# Nanobody substitutions against a Stenotrophomonas XVIPCD protein

Target, an X-Tfes XVIPCD domain-containing protein from Stenotrophomonas (possibly a single domain): MMDQVSRGVASLDAAHGRTPDETSERMCGSLFCLAKENGLSRVDHVLLSQANEQGHAGTNVFVVQGDPSDPAHLRASMPTAVAAQTPVSESMEQAQQISQSQQQVAVQEQSQVQEQQAVVQRMG

Starting nanobody: QVQLQESGGGLVQPGGSLRLSCAASGTPFPFLNSGWYRQAPGKERELVASISLFNLTKYAESVEGRFTISRDNVKNTLYLQMNSLKPEDTAMYYCRDDVFGSWGQGTQVTVSS

The predicted pose of the binder on its target:
Amino acid sequence: MMDQVSRGVASLDAAHGRTPDETSERMCGSLFCLAKENGLSRVDHVLLSQANEQGHAGTNVFVVQGDPSDPAHLRASMPTAVAAQTPVSESMEQAQQISQSQQQVAVQEQSQVQEQQAVVQRMG
Amino acid sequence: QVQLQESGGGLVQPGGSLRLSCAASGTPFPFLNSGWYRQAPGKERELVASISLFNLTKYAESVEGRFTISRDNVKNTLYLQMNSLKPEDTAMYYCRDDVFGSWGQGTQVTVSS
């Protein structure tokens, strides 16, 4: 996932005549965390929002799983300024917390199955 | 907790080569931003080489052209290829994962005739 995010961020940099820098690294960390929080298993595109009457182009940044023209695609967004400013270490700490929470839920579900099996055996 | 373990150090003659390896455990994404550092006796630890998320590398002036940093995301390993070694390269070498702030225990490199 991170390789896909970094490729997408590098593509945005190139489209704007920029080389990757520390801001680009912060973007990678933030978008990796965003994708994990929103249940993406891969990132196929990294896109900026288009201009509208309320904001300039690039106000938000998107991670996309699937073809954007496919109504079944997955996407999530966050403000570009936040993504660009959040330290990589903070983003990776959040990603670890998401993984730990997912592991804790799996353990709890496993314990509930074991308790249900024990009750069935006792009744049987 | 991210744990790092260096290997590949040793005694070598001037002009020789060594390849250092750093193996990581405790995370699925080690070495996003990472580097090799060294510390000679009585001196401060200094950066030798770094590699970024975008595979951009940076080297200390004293090792540029002789040392090469790389990583293998399949093996979760960071490398330092050290060529044309000189006595002034003698030091304890440490790998670091900059994202997690983790250090290895170090591997000794000694360049002596």

The site is mostly helical. The nanobody's CDR1 meets target Met2, Glu25, Phe32 and Met92, CDR2 lies against a patch around target Cys28, and CDR3 reaches target Val88 and Met92. Numbering is sequential along each chain, not by an antibody scheme.

All structures and binding outcomes are predictions, with no measured affinities behind them. Each variant is compared with the template, the best design up to that point.

## F54R and V99F

Binder Phe54 rests against target Ser6, Ala10, Pro20, Ser24, Glu25 and Cys28, and binder Val99 against target Val88 and Met92. The variant's predicted engagement fades sharply, leaving no reliable pose. Charge at 54 or bulk at 99 could be responsible.

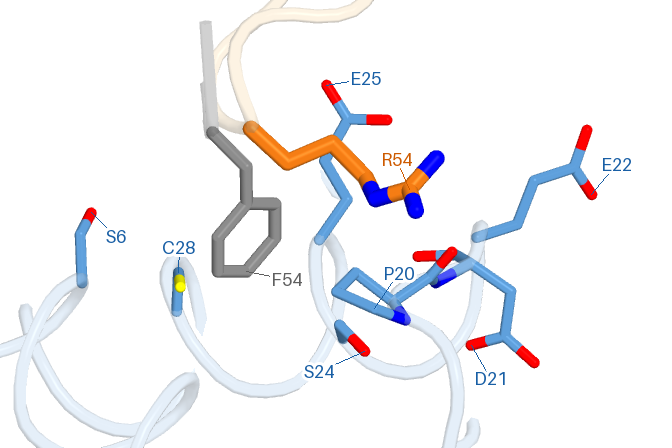
F54R near target Ser6, Pro20, Glu25 and Cys28, with the old side chain gray, the new one orange and target residues blue. In every panel, a dashed line is a polar contact in that particular model; only those that persist from model to model count as bonds in the text.

## F54E

This substitution puts an acid in place of the same ring, with no other change. Modelled binding drops steeply, and no dependable complex emerges. Glutamate probably sacrifices nonpolar packing while bringing negative charge close to target Glu25.

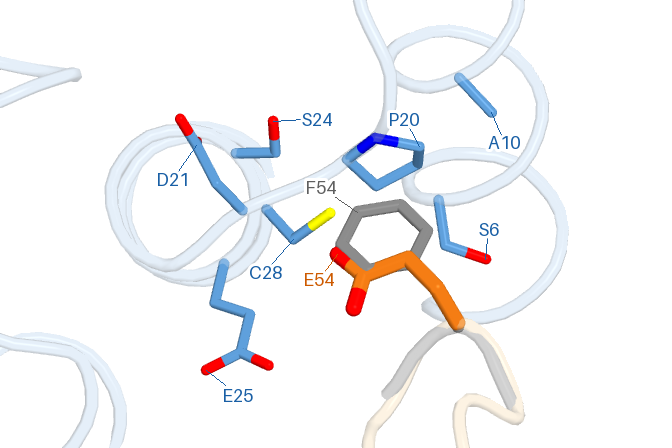
F54E overlaid on the earlier pose, with target Ala10, Pro20, Glu25 and Cys28.

## F29W

Binder Phe29 in CDR1 contacts target Phe32. With tryptophan, the prediction is much better. The indole keeps that contact and extends to target Lys36, Met92, Ala95 and Gln96, apparently filling space between helices that the smaller ring leaves open. This variant becomes the template.

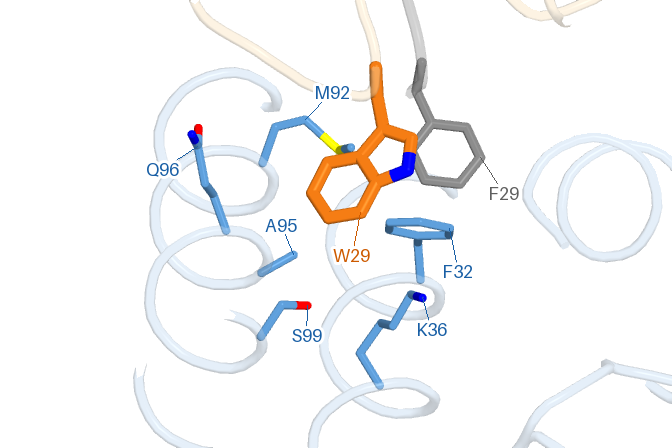
F29W among target Phe32, Lys36, Met92, Ala95 and Gln96.

## G26W

Binder Gly26 only grazes target Gln96. The computed change in binding is a large decrease, and placement becomes uncertain. Tryptophan may crowd the edge of the site, or CDR1 may need glycine's backbone freedom.

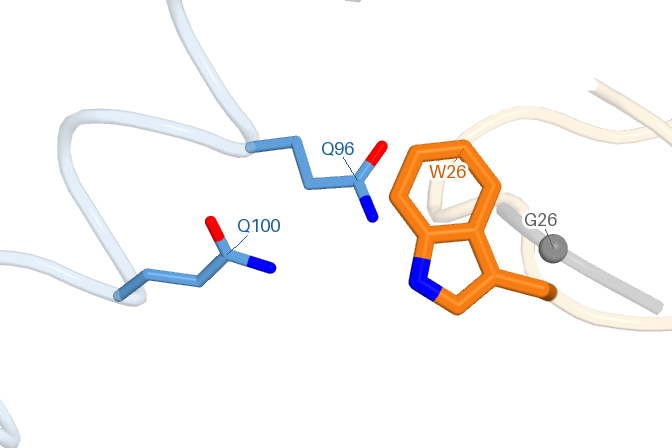
G26W overlaid on the earlier pose, beside target Gln96 and Gln100.

## T27P and N33E

In CDR1, Thr27 brushes target Gln96 and Asn33 hydrogen-bonds to target Glu25. The pair is predicted to weaken binding greatly, with no settled pose. Glu33 could repel the acid that asparagine bonds to, and proline could distort the loop; their effects cannot be separated.

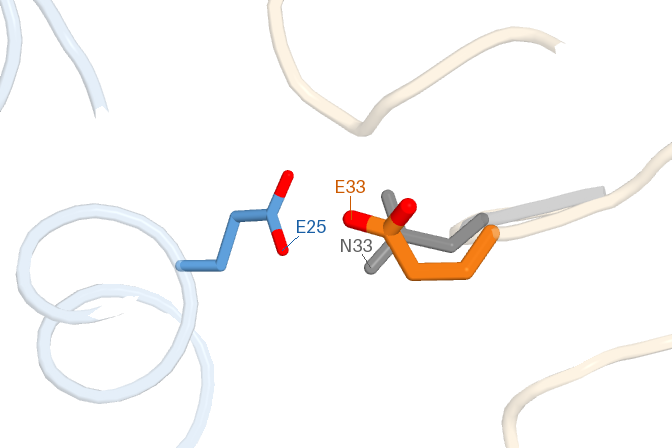
N33E beside target Glu25.

## L32D

Binder Leu32 sits against target Met2 and Met92. The aspartate variant is expected to bind far more weakly than the template and cannot be placed reliably. A short, charged side chain is likely a poor partner for these methionines.

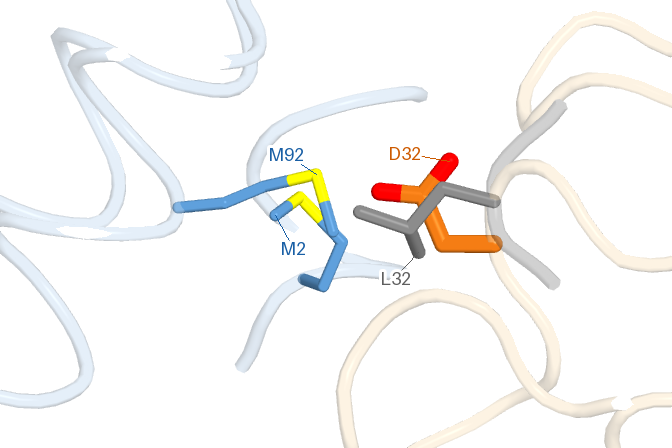
L32D with target Met2 and Met92.

## W29Y and L53Q

Binder Trp29 spans target Phe32, Lys36, Met92, Ala95 and Gln96, while binder Leu53 lies against target Met2, Glu25 and Cys28. The variant's engagement likely weakens. Tyr29 gains a hydrogen bond to target Ser99 but loses Lys36, and Gln53 only skims leucine's former partners and Ser6. The new bond apparently fails to offset looser packing at one or both positions.

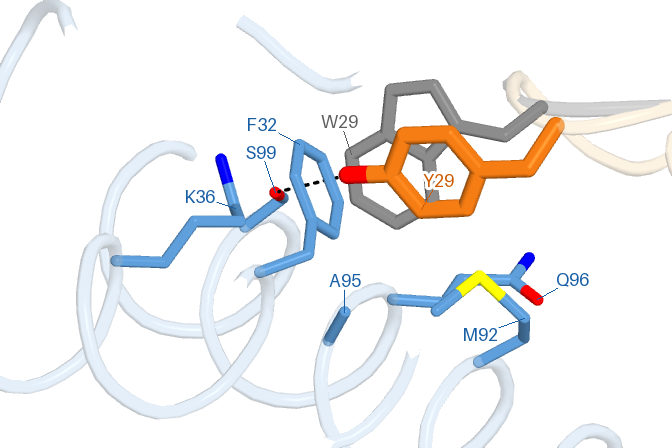
W29Y near target Phe32, Lys36, Met92 and Ser99.

## S52V and V99I

Binder Ser52 lightly contacts target Glu25, and in this template Val99 nestles against target Val88 and Ser89. Binding falls markedly in the model, which finds no convincing pose. Losing a hydroxyl near the acid or enlarging residue 99 might explain this.

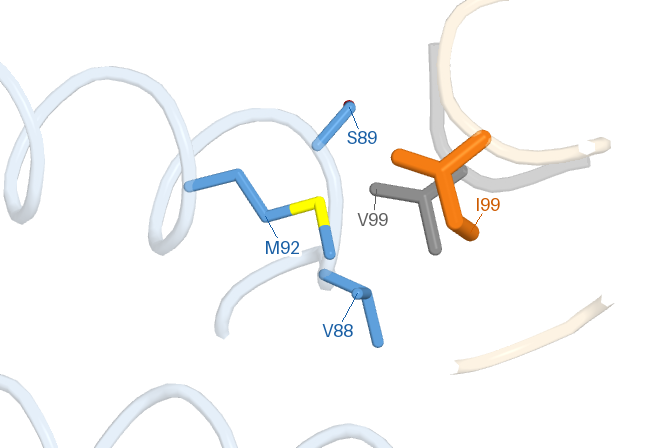
V99I with target Val88, Ser89 and Met92.

## W29N and N55G

Binder Trp29 occupies its niche beside target Phe32 and Met92, whereas Asn55 in CDR2 has no persistent target contact. The predicted result is much worse, with no trustworthy arrangement. Loss of the indole is the more obvious suspect, although glycine could also loosen CDR2.

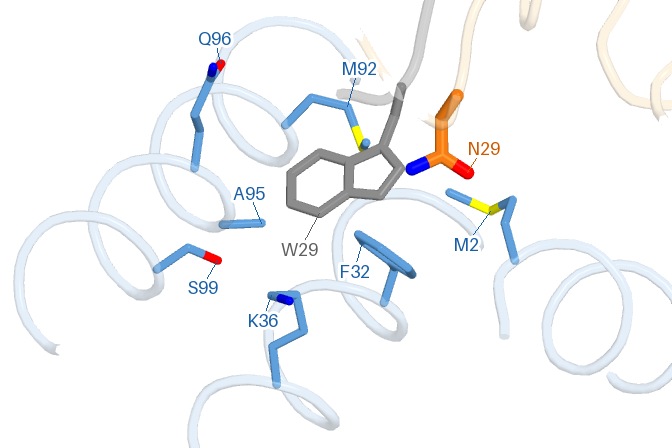
W29N near target Phe32, Lys36, Met92 and Gln96.

## P28Q

Binder Pro28 leans against target Gln96. The computed change in binding is negligible. Gln28 hydrogen-bonds through its backbone to Gln96 and also bonds to target Ser99, perhaps just compensating for proline's lost packing and rigidity. The template keeps Pro28.

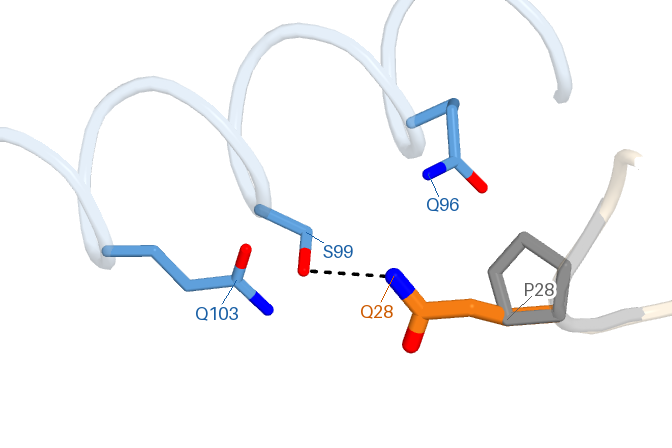
P28Q beside target Gln96, Ser99 and Gln103.

## L53G and V99A

Binder Leu53 covers target Met2, Glu25 and Cys28, and binder Val99 meets target Val88 and Ser89. Trimming both is predicted to weaken binding severely, and the pose becomes unreliable. Each substitution removes nonpolar surface, so either could account for the loss.

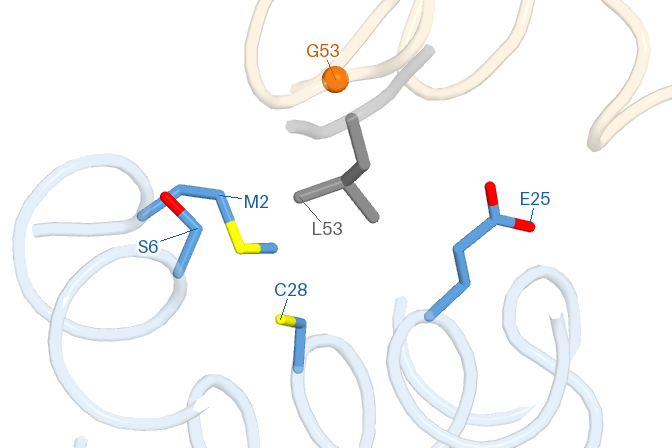
L53G overlaid on the earlier pose, with target Met2, Ser6, Glu25 and Cys28.

## W29Y and F54N

Binder Trp29 adjoins target Phe32 and Met92, while binder Phe54 fills the patch around target Val9, Ala10, Pro20 and Cys28. This variant is expected to be by far the weaker binder and has no well-defined pose. Tyr29 retains a pose when paired with Gln53, which suggests, without proving, that losing Phe54 does more harm.

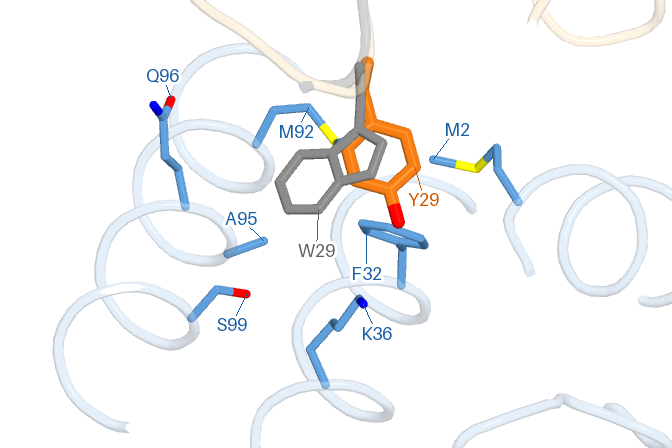
W29Y overlaid on the earlier pose, near target Phe32, Lys36, Met92 and Ser99.

## D98R

Binder Asp98 in CDR3 makes no lasting contact with the target. With arginine, engagement likely strengthens. Arg98 also lacks a steady contact, although binder Leu53 gains a backbone hydrogen bond to target Glu25. Direct contacts at 98 do not explain the gain; a loop adjustment or a better charge match to the target's acidic residues is possible. D98R joins F29W in the template.

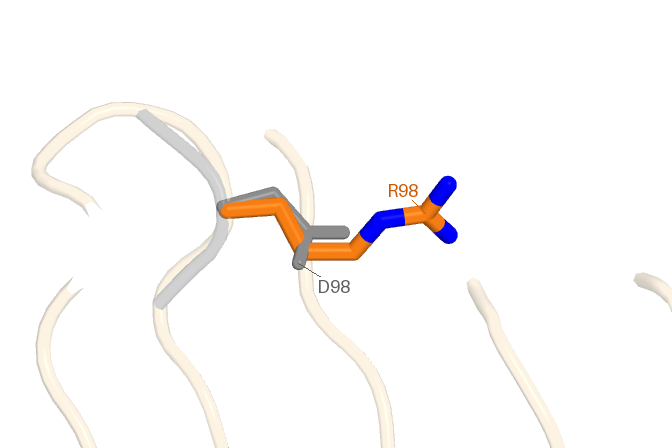
D98R, with no target residue close enough to be drawn.

## V99M

Binder Val99 contacts target Val88 and Ser89. With methionine, modelled binding drops sharply, and no credible pose remains. A long, flexible chain may fit poorly where compact valine sits.

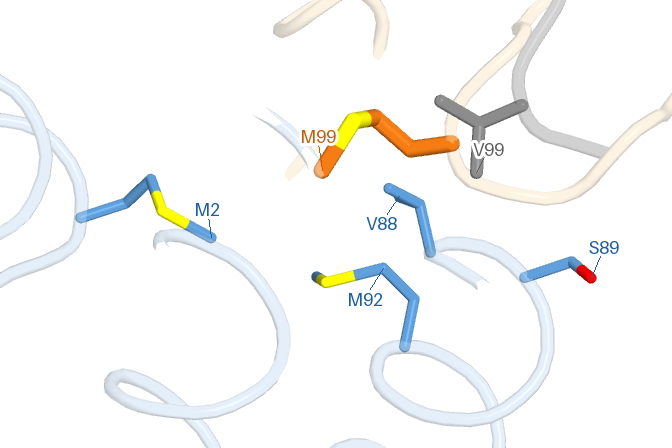
V99M near target Val88, Ser89 and Met92.

## T27H and P28Q

In this template, binder Thr27 has no stable target contact, and binder Pro28 rests against target Gln96. Together, the substitutions give a better prediction. His27 hydrogen-bonds to the backbone of target Met92 and lies against Met92 and Gln96. Gln28 again bonds to target Gln96 and Ser99, and binder Gly26 gains a backbone hydrogen bond to Gln96.

Because P28Q alone is neutral on an earlier template, histidine probably drives the gain, though it may need Gln28 beside it. Both substitutions enter the template.

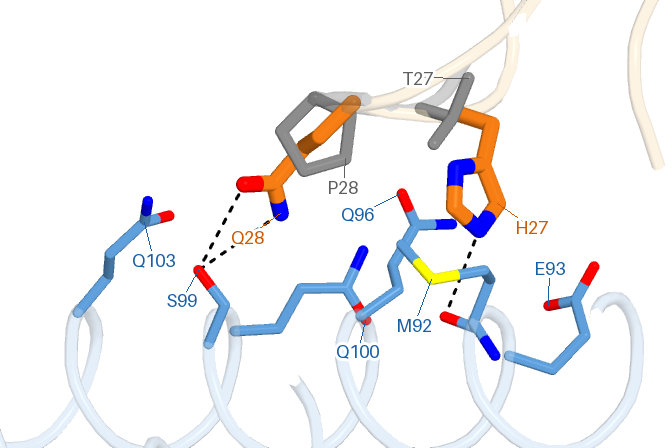
T27H and P28Q with target Met92, Gln96 and Ser99.

## V99M with His27 and Gln28

Binder Val99 still touches target Val88 and Ser89 in the updated template. The computed change with methionine is a clear decrease, though a pose survives this time. Met99 keeps Val88 but loses Ser89, and neighboring binder Phe100 loses its contact with target Met92. The longer chain seems to disturb how CDR3 sits.

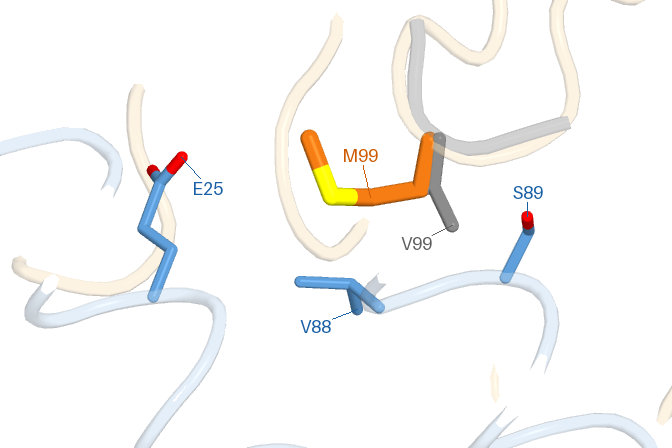
V99M near target Glu25, Val88 and Ser89.

## W29S

Binder Trp29 still bridges target Phe32, Lys36, Met92, Ala95 and Gln96. Serine is predicted to weaken binding greatly. It makes only glancing contact with Phe32 and Met92, presumably leaving the niche largely empty. The template keeps tryptophan.

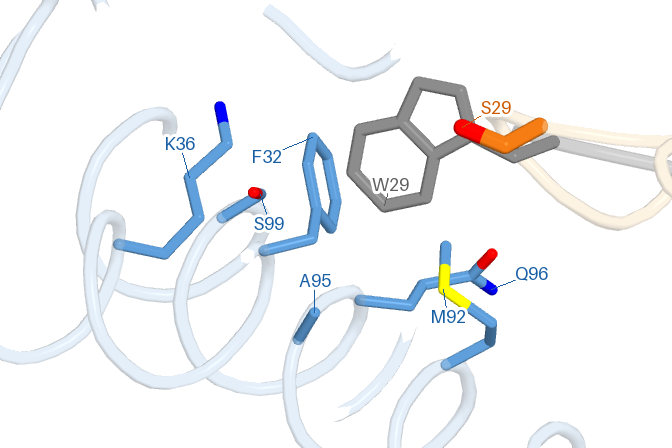
W29S among target Phe32, Lys36, Met92, Ala95 and Gln96.

## The resulting design

The best design carries T27H, P28Q, F29W and D98R. It is predicted to bind far better than the starting nanobody, with a confidently modelled interface.

Its sequence: QVQLQESGGGLVQPGGSLRLSCAASGHQWPFLNSGWYRQAPGKERELVASISLFNLTKYAESVEGRFTISRDNVKNTLYLQMNSLKPEDTAMYYCRDRVFGSWGQGTQVTVSS

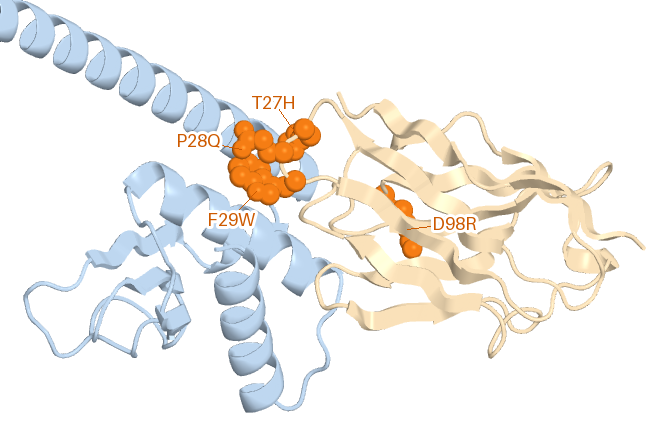
The final complex, with the target pale blue, the binder pale orange and side chains that differ from the start as orange spheres.

## What the target asks of a binder

The predictions favor aromatic anchors at binder positions 29 and 54. Tryptophan at 29 fills the space bounded by target Phe32, Lys36, Met92, Ala95 and Gln96, and phenylalanine at 54 covers the patch around target Ala10, Pro20 and Cys28. Nonpolar side chains support them: Leu32 against the target's methionines, Leu53 beside target Cys28, compact Val99 at target Val88 and Ser89, and Phe100 against target Met92.

Hydrogen bonds complete the modelled interface. Binder Gly26, His27 and Gln28 follow the target helix bearing Met92, Gln96 and Ser99, while binder Asn33 and the Leu53 backbone engage target Glu25. Arginine is favored over aspartate at binder position 98, for reasons that remain uncertain.

The predictions disfavor shrinking residue 29, placing acids at 32 or 54, putting tryptophan at 26 and lengthening residue 99 to methionine. An acid at 33 and a polar or absent side chain at 53 also look unfavorable, though they appear only in paired substitutions. Added hydrogen bonds do not by themselves ensure a predicted gain, especially when packing is lost.